Side-chain requirements for a nanobody against a DUF5666 domain

A surface that mixes hydrophobic and charged side chains poses a double problem, since a binder must cover the former without stripping the latter of water and leaving them unpaired. The site examined here, formed mostly by strands of a DUF5666 domain-containing protein from a marine sediment metagenome, was of this kind.

Target sequence: MGAIRKSVTKSITAENVFTDLIQVDKGDTGSISVSGTFVATVTLQRRLDGANWRDIESYTAQTEKDFEVGEGSEIRLGVKTGDYTSGTVEARLGI

Starting nanobody (VHH): DVQLVESGGGLVHPGGSLRLSCAASGRTSSIFSMGWFRQAPGKDREFVAAINIDFAIKYYADSVQGRFTISRDNDKNSVYLQMNSLKPEDTAVYYCAARLKPTSAHDESEYDYWGRGTQVTVSS

Modelled complex:
Amino acid sequence: MGAIRKSVTKSITAENVFTDLIQVDKGDTGSISVSGTFVATVTLQRRLDGANWRDIESYTAQTEKDFEVGEGSEIRLGVKTGDYTSGTVEARLGI
Amino acid sequence: DVQLVESGGGLVHPGGSLRLSCAASGRTSSIFSMGWFRQAPGKDREFVAAINIDFAIKYYADSVQGRFTISRDNDKNSVYLQMNSLKPEDTAVYYCAARLKPTSAHDESEYDYWGRGTQVTVSS
């Protein structure tokens, strides 16, 4: 049985809104889902130091992507300040 | 400073397969993403595939989706392109490229370092 360990979701209708963070370890596999009807840039971010979020990838349309973690970190998915125009983004990260 | 070295090119019949490799050396910890571009004679260089190093997030041109698979081996600082179901129109010089910033994977102007290229020829 492939276990679902964690997922976080957020319905986003404003800038500077993100999913809750999820802690990942090297070798973890997971998925990114961006859905809904929206005009926005949705950004996957990583934090290594407990403080500074860094951009990893961005999406401007509905997207499904798998990932494999190269280095343990904290991650989140959301819309940065300045990156929201309209609509509802349904963001999900799962491992 | 990053150096990229491609290998694995060659001559193959239509429907065949090849695996390209790109080994990175130098300041490899600065690499954000690596990818493959190709250029056929008389045509512009075009995007083929890219992979994010830290999360293995993959991107493909529509023309190769389902036939080509990009992968990485971070321990060897290497990226691979498995090319299956090759067609004559895949004939080109294939270039490995690396970008240092989380920018567009498709835009060749965002790639900071380039290899010398490896020839792939698909012919009867």
């Amino acid at each position: 049985m492939g276990a679902i360990r964690k997922s976080v979701t957020k319905s986003i209708t404003a800038e500077n809104v993100f999913t809750d963070l999820i802690q990942v370890d090297k070798g973890d596999t997971g998925s990114i889902s961006v859905s809904g009807t929206f005009v926005a840039t949705v950004t996957l971010q990583r934090r290594l130091d407990g403080a500074n979020w860094r951009d990893i990838e961005s999406y401007t349309a509905q997207t499904e992507k798998d990932f494999e973690v190269g280095e343990g970190s904290e991650i989140r998915l959301g819309v940065k300040t300045g990156d929201y125009t309209s609509g509802t983004v349904e963001a999900r990260l799962g491992i | 400073d990053v150096q990229l070295v491609e290998s694995g090119g060659g001559l193959v019949h239509p429907g065949g397969s090849l695996r390209l490799s790109c080994a990175a050396s130098g300041r490899t910890s600065s690499i954000f993403s690596m990818g493959w571009f190709r250029q056929a004679p008389g045509k512009d260089r075009e995007f083929v595939a890219a992979i994010n190093i830290d999360f293995a997030i993959k991107y493909y041109a529509d023309s190769v989706q389902g036939r080509f698979t990009i992968s990485r081996d971070n321990d060897k600082n290497s990226v691979y392109l498995q090319m299956n179901s090759l067609k004559p129109e895949d004939t080109a010089v294939y270039y490995c490229a690396a970008r240092l910033k989380p920018t567009s994977a498709h835009d060749e102007s965002e790639y900071d370092y380039w290899g010398r290229g490896t020839q792939v020829t698909v012919s009867s």

Nothing was measured: all structures were predicted, and each effect reflects the model's rating of the interface. Residues are numbered sequentially along each chain, without an antibody scheme. Each candidate was made from, and compared with, the best design up to that point, called the parent.

In the starting model, CDR2 residue F55 lay against target R46, I56, F67, V69 and I75, and binder D54 formed a salt bridge with R46. Binder N52, I57 and Y59 gathered around target E57, while framework R72 paired with target E68. From CDR1, F32 touched target I56, and from CDR3, P102 touched target D55.

1. The CDR3 replacements T103->G and S104->P together increased predicted affinity. Neither position had a persistent contact with the target before or after, so direct contacts did not explain the gain. Glycine widens the range of backbone angles and proline narrows it, and the pair may have favored a useful loop shape. Both were carried forward.

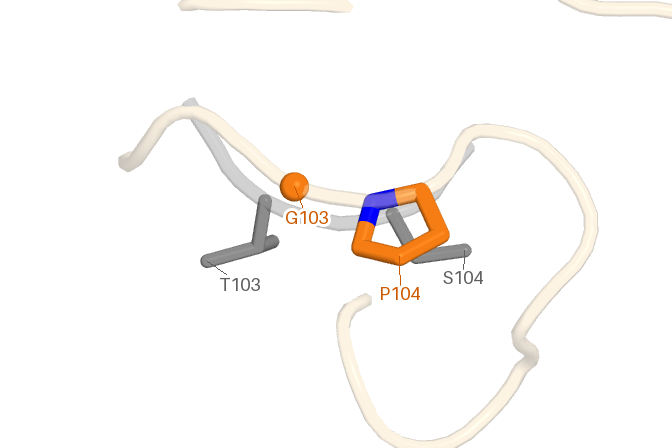
Binder T103->G and S104->P, with old side chains in gray and new ones in orange; target residues, otherwise blue, are too distant to appear. Each close-up shows one of several predicted models, with close polar atoms joined by dashes; the text follows the consensus of the predictions, so the two can differ.

2. Combining N52->K and F55->Y in CDR2 was predicted to weaken binding greatly. In the parent, N52 hydrogen-bonded to target E57 and F55 occupied the hydrophobic patch around target F67. The candidate could not be placed reliably on the target, so its contacts were unknown, and neither replacement could be blamed alone.

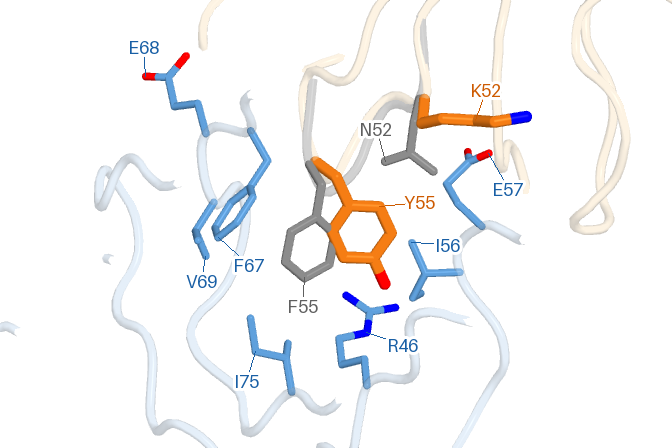
Binder N52->K and F55->Y, superimposed on the parent's pose near target R46, I56, E57 and F67.

3. With F55->I alone, predicted affinity decreased sharply. Again the model found no dependable binding orientation. Isoleucine is hydrophobic but shorter than phenylalanine and branched beside the backbone, which suggested that the patch between target I56, F67, V69 and I75 required a particular shape as well as nonpolar character.

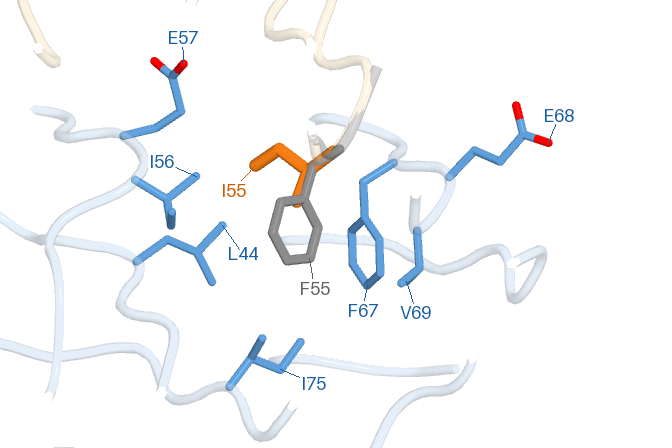
Binder F55->I, overlaid on the parent's pose among target L44, I56, F67, V69 and I75.

4. The predicted effect of F55->Y with A56->S was strongly negative. Tyrosine kept the ring's packing partners and added a hydrogen bond to target S73, while serine, like alanine, only grazed the target. However, binder D54 and Y59 lost their packing against target R46 and E57, respectively, and binder R72 lost its hydrogen bond to the target E68 backbone. Accommodating either new hydroxyl may have displaced these neighbors.

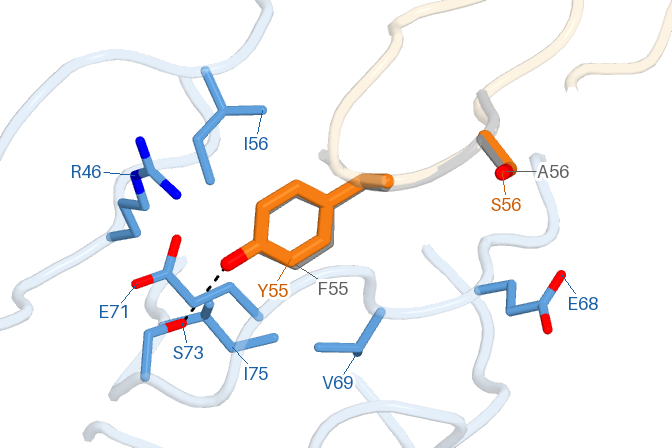
Binder F55->Y and A56->S with target R46, I56, E68, V69 and S73.

5. A56->Y was predicted to diminish binding substantially. Where alanine had scarcely reached target D66 and E68, the ring rested against E68. Binder R72 lost its salt bridge and hydrogen bond to that residue, and binder F55 lost contact with target R46. The added bulk probably crowded the arginine away from its acidic partner.

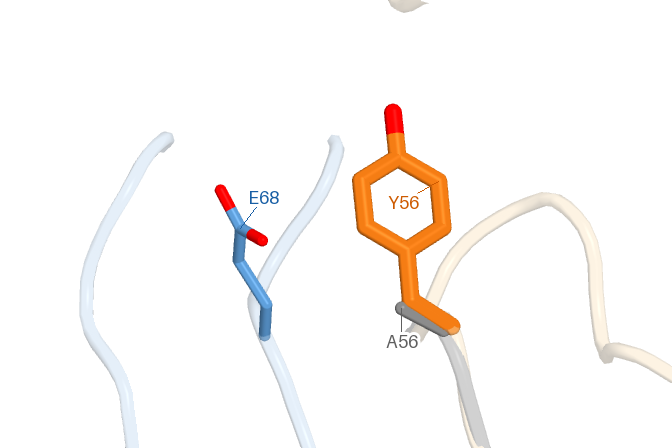
Binder A56->Y beside target E68.

6. Predicted affinity decreased with F55->L. Leucine preserved the backbone hydrogen bond with target E68 and the packing against F67 and V69, and it newly touched L44, but it no longer reached R46, I56 or I75. The penalty was milder than with isoleucine, yet the smaller side chain apparently covered too little of the patch.

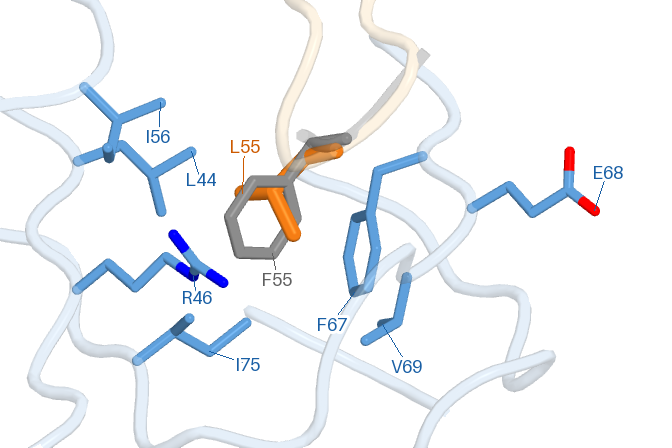
Binder F55->L among target L44, R46, I56, F67, V69 and I75.

7. The CDR2 replacement I57->Y was predicted to weaken binding severely. Isoleucine had lain against target E57, K65 and F67, whereas tyrosine met I56, F67, V69 and G70 with the nanobody docked differently. The ring thus took over part of the surface previously covered by binder F55, perhaps because it did not fit the original arrangement.

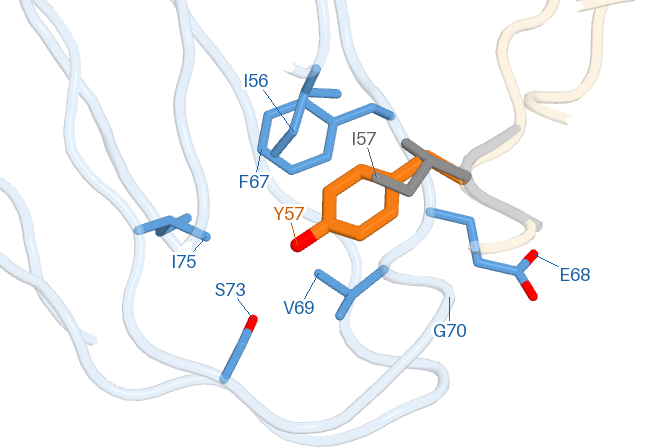
Binder I57->Y near target I56, F67, V69 and G70, with the parent superimposed on the new pose.

8. Together, K58->Q and Y59->Q left predicted affinity essentially unchanged. Binder position 58 kept its hydrogen bond to target K65, as expected for a bond made through the backbone. Q59 still hydrogen-bonded to target E57, although the tyrosine's packing and the bond from binder N52 to E57 disappeared. Glutamine seemed an adequate polar substitute in this pairing, but the parent was retained.

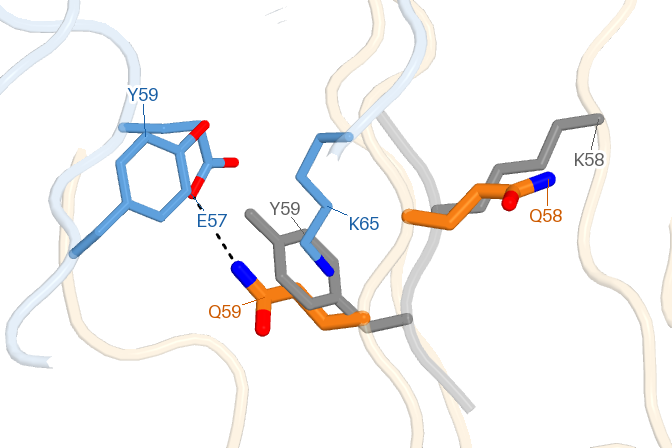
Binder K58->Q and Y59->Q with target E57, Y59 and K65.

9. A56->F had a large negative predicted effect. The ring settled against target E68, and binder R72 again lost its salt bridge and hydrogen bond there. A new bond from binder N52 to the target I56 backbone did not compensate. Since phenylalanine behaved like tyrosine, bulk was a likelier cause than the hydroxyl.

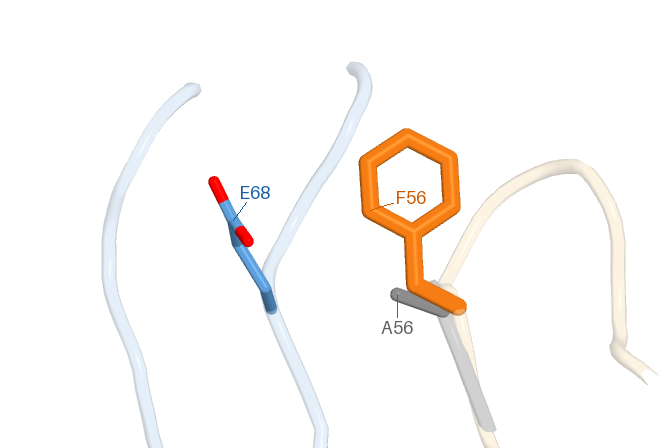
Binder A56->F beside target E68.

10. A105->S, in CDR3, was predicted to strengthen binding. Neither residue contacted the target consistently, but binder G103 gained a backbone hydrogen bond with target I56 and binder P104 came against target E57, while binder F32 lost its packing on I56. The serine therefore seemed to act indirectly, by altering how the loop lay along the target strand. This candidate became the parent.

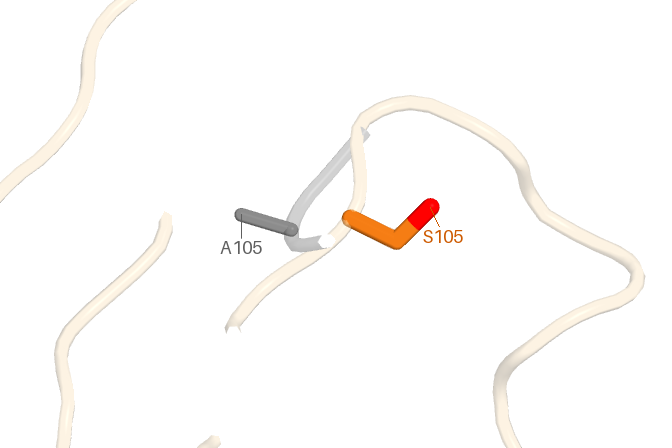
Binder A105->S, with no target residue near enough to be shown.

11. Predicted affinity increased with F32->N in CDR1. The phenylalanine by now only brushed target R54 and D55, whereas asparagine hydrogen-bonded to the backbone of target I56. A small amide can satisfy exposed backbone groups, and this plausibly served better than an underused ring, even though binder N52 lost its bond to target E57. The replacement was kept.

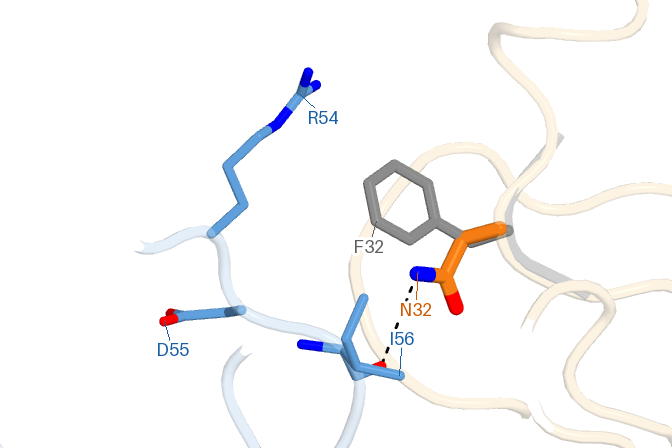
Binder F32->N with target R54, D55 and I56.

12. The pair N32->Y and P104->R was predicted to diminish binding. Tyrosine kept the bond to the target I56 backbone, packed against that residue and bonded to E57. Arginine contacted target S58 and T60 in place of the proline's partner, E57, and binder N52 and D54 regained contacts. However, the backbone bond between binder G103 and target I56 was lost, which, with the loss of proline's rigidity, may have outweighed these additions.

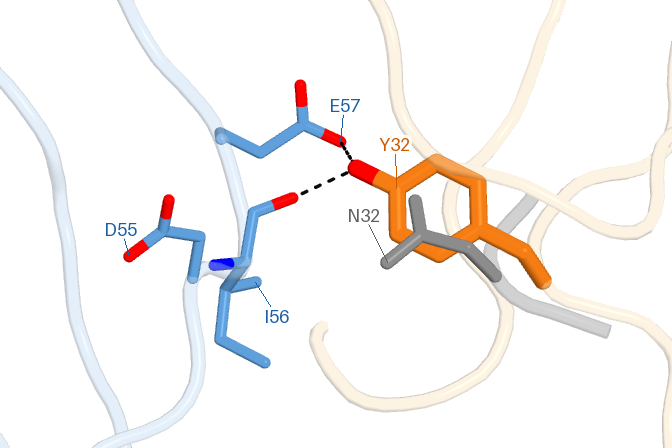
Binder N32->Y with target D55, I56 and E57.

13. Y59->V decreased predicted affinity markedly. The binder's tyrosine had hydrogen-bonded to target E57 and lain against both E57 and K65, but valine hardly reached K65. Because the glutamine-containing candidate had kept the hydrogen bond and been tolerated, reach and polar bonding appeared to matter more here than aromaticity.

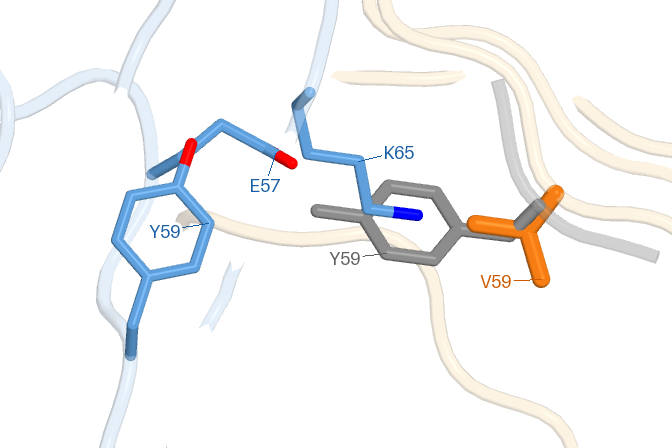
Binder Y59->V with target E57, Y59 and K65.

14. For P102->F in CDR3, the predicted effect was negative. Proline had rested against target D55, while phenylalanine found no lasting partner. The contacts of binder G103 with target I56 and of binder P104 with target E57 also vanished, although binder N52 regained its bond to E57. The proline probably helped to hold this stretch of loop against the target.

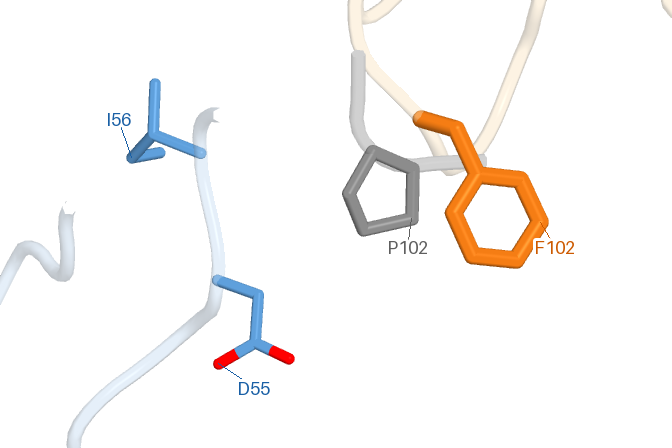
Binder P102->F near target D55 and I56.

15. A56->H was predicted to weaken binding considerably. Unlike alanine, histidine both packed against target E68 and hydrogen-bonded to it. Despite this and gains elsewhere, binder R72 lost its hold on E68, and the parent's salt bridge between framework D75 and target K26 broke. Even a polar ring seemed too large to coexist with the arginine's contacts.

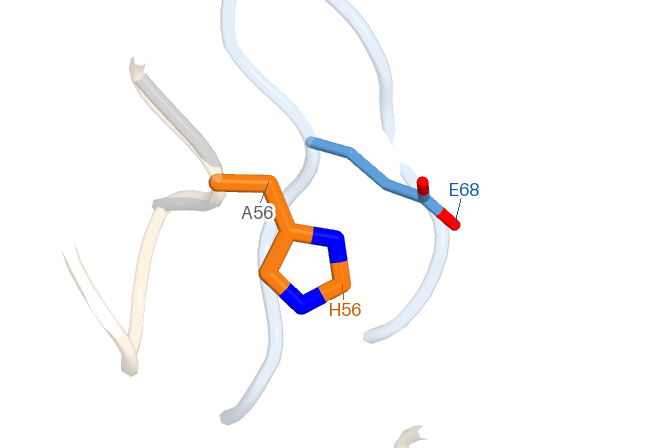
Binder A56->H beside target E68.

16. A steep decrease in predicted affinity followed N52->T. In this parent the asparagine only skirted target I56 and E57, and threonine stayed at the margin of E57, so their own contacts explained little. Binder I57 did lose its packing against E57, suggesting that the branched threonine disturbed the local CDR2 conformation.

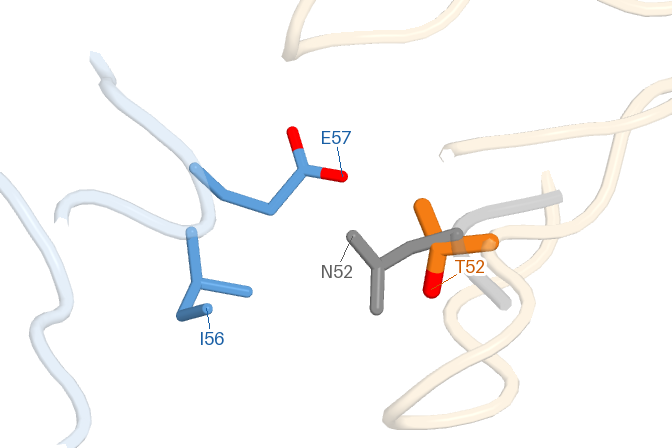
Binder N52->T near target I56 and E57.

17. Restoring starting residues through N32->F and P104->S was predicted to diminish binding. Phenylalanine packed against target R54 and I56 in place of the asparagine's hydrogen bond, and serine bonded to the target S58 backbone instead of resting on E57. Binder G103 lost its bond to target I56, I57 its packing on target F67, and D75 its salt bridge to target K26. The result agreed with the earlier gains, without separating the two positions.

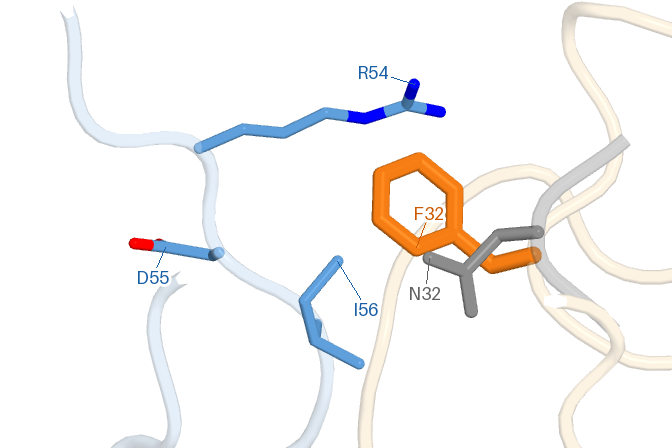
Binder N32->F with target R54, D55 and I56.

18. The charge reversal K58->E decreased predicted affinity. The backbone hydrogen bond to target K65 persisted and binder D54 gained packing against target R46, so the contacts did not account for the loss. As glutamine had been tolerated in a paired replacement, one possibility was repulsion from acidic target residues such as E57, D66 and E68.

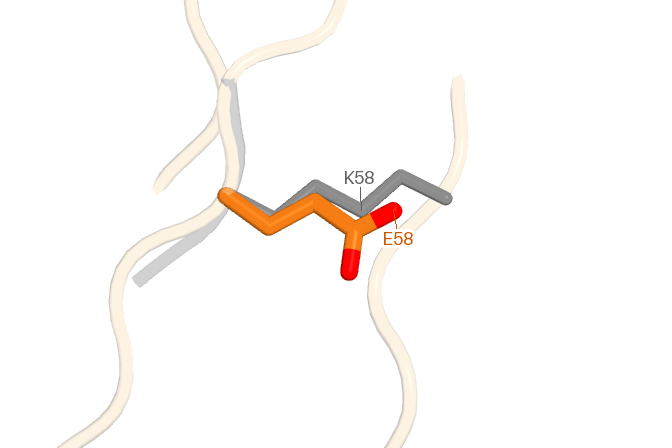
Binder K58->E, with no target residue within drawing distance.

The best design overall was candidate 11, which carried F32->N, T103->G, S104->P and A105->S. Its interface was modelled with confidence, and it was predicted to bind far more strongly than the starting nanobody.

Final sequence: DVQLVESGGGLVHPGGSLRLSCAASGRTSSINSMGWFRQAPGKDREFVAAINIDFAIKYYADSVQGRFTISRDNDKNSVYLQMNSLKPEDTAVYYCAARLKPGPSHDESEYDYWGRGTQVTVSS

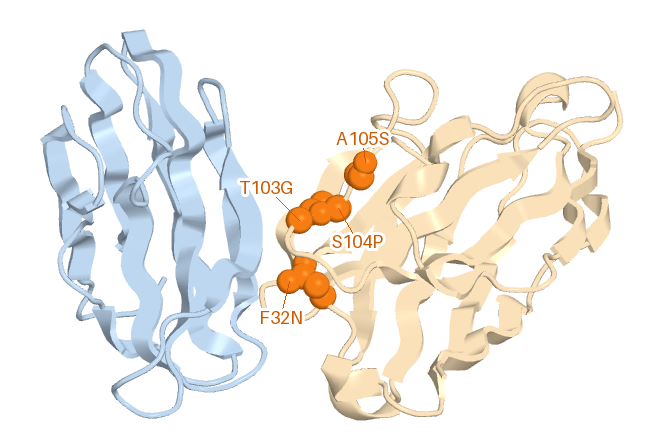
The final complex, with the target in pale blue, the binder in pale orange and side chains changed from the start as orange spheres.

Taken together, the predictions favored an interface centered on CDR2, with phenylalanine at binder position 55 spanning target R46, I56, F67, V69 and I75. Around it they favored a small alanine at 56, asparagine over threonine at 52, isoleucine over tyrosine at 57, and a side chain at 59 able to hydrogen-bond to target E57. Binder D54, R72 and D75 supplied opposite charges to target R46, E68 and K26, respectively, although these positions were never varied. Along target D55 to E57, the preferred arrangement was a small amide at binder position 32 and a CDR3 bearing P102, G103, P104 and S105, with N32 and G103 bonding to the target I56 backbone.

The predictions disfavored aliphatic replacements at binder position 55, both pairs that placed tyrosine there, rings at 56, an acid at 58, valine at 59 and phenylalanine at 102. Added contacts were generally a poor exchange when they cost the pairing of binder R72 with target E68 or the backbone bond between CDR3 and target I56.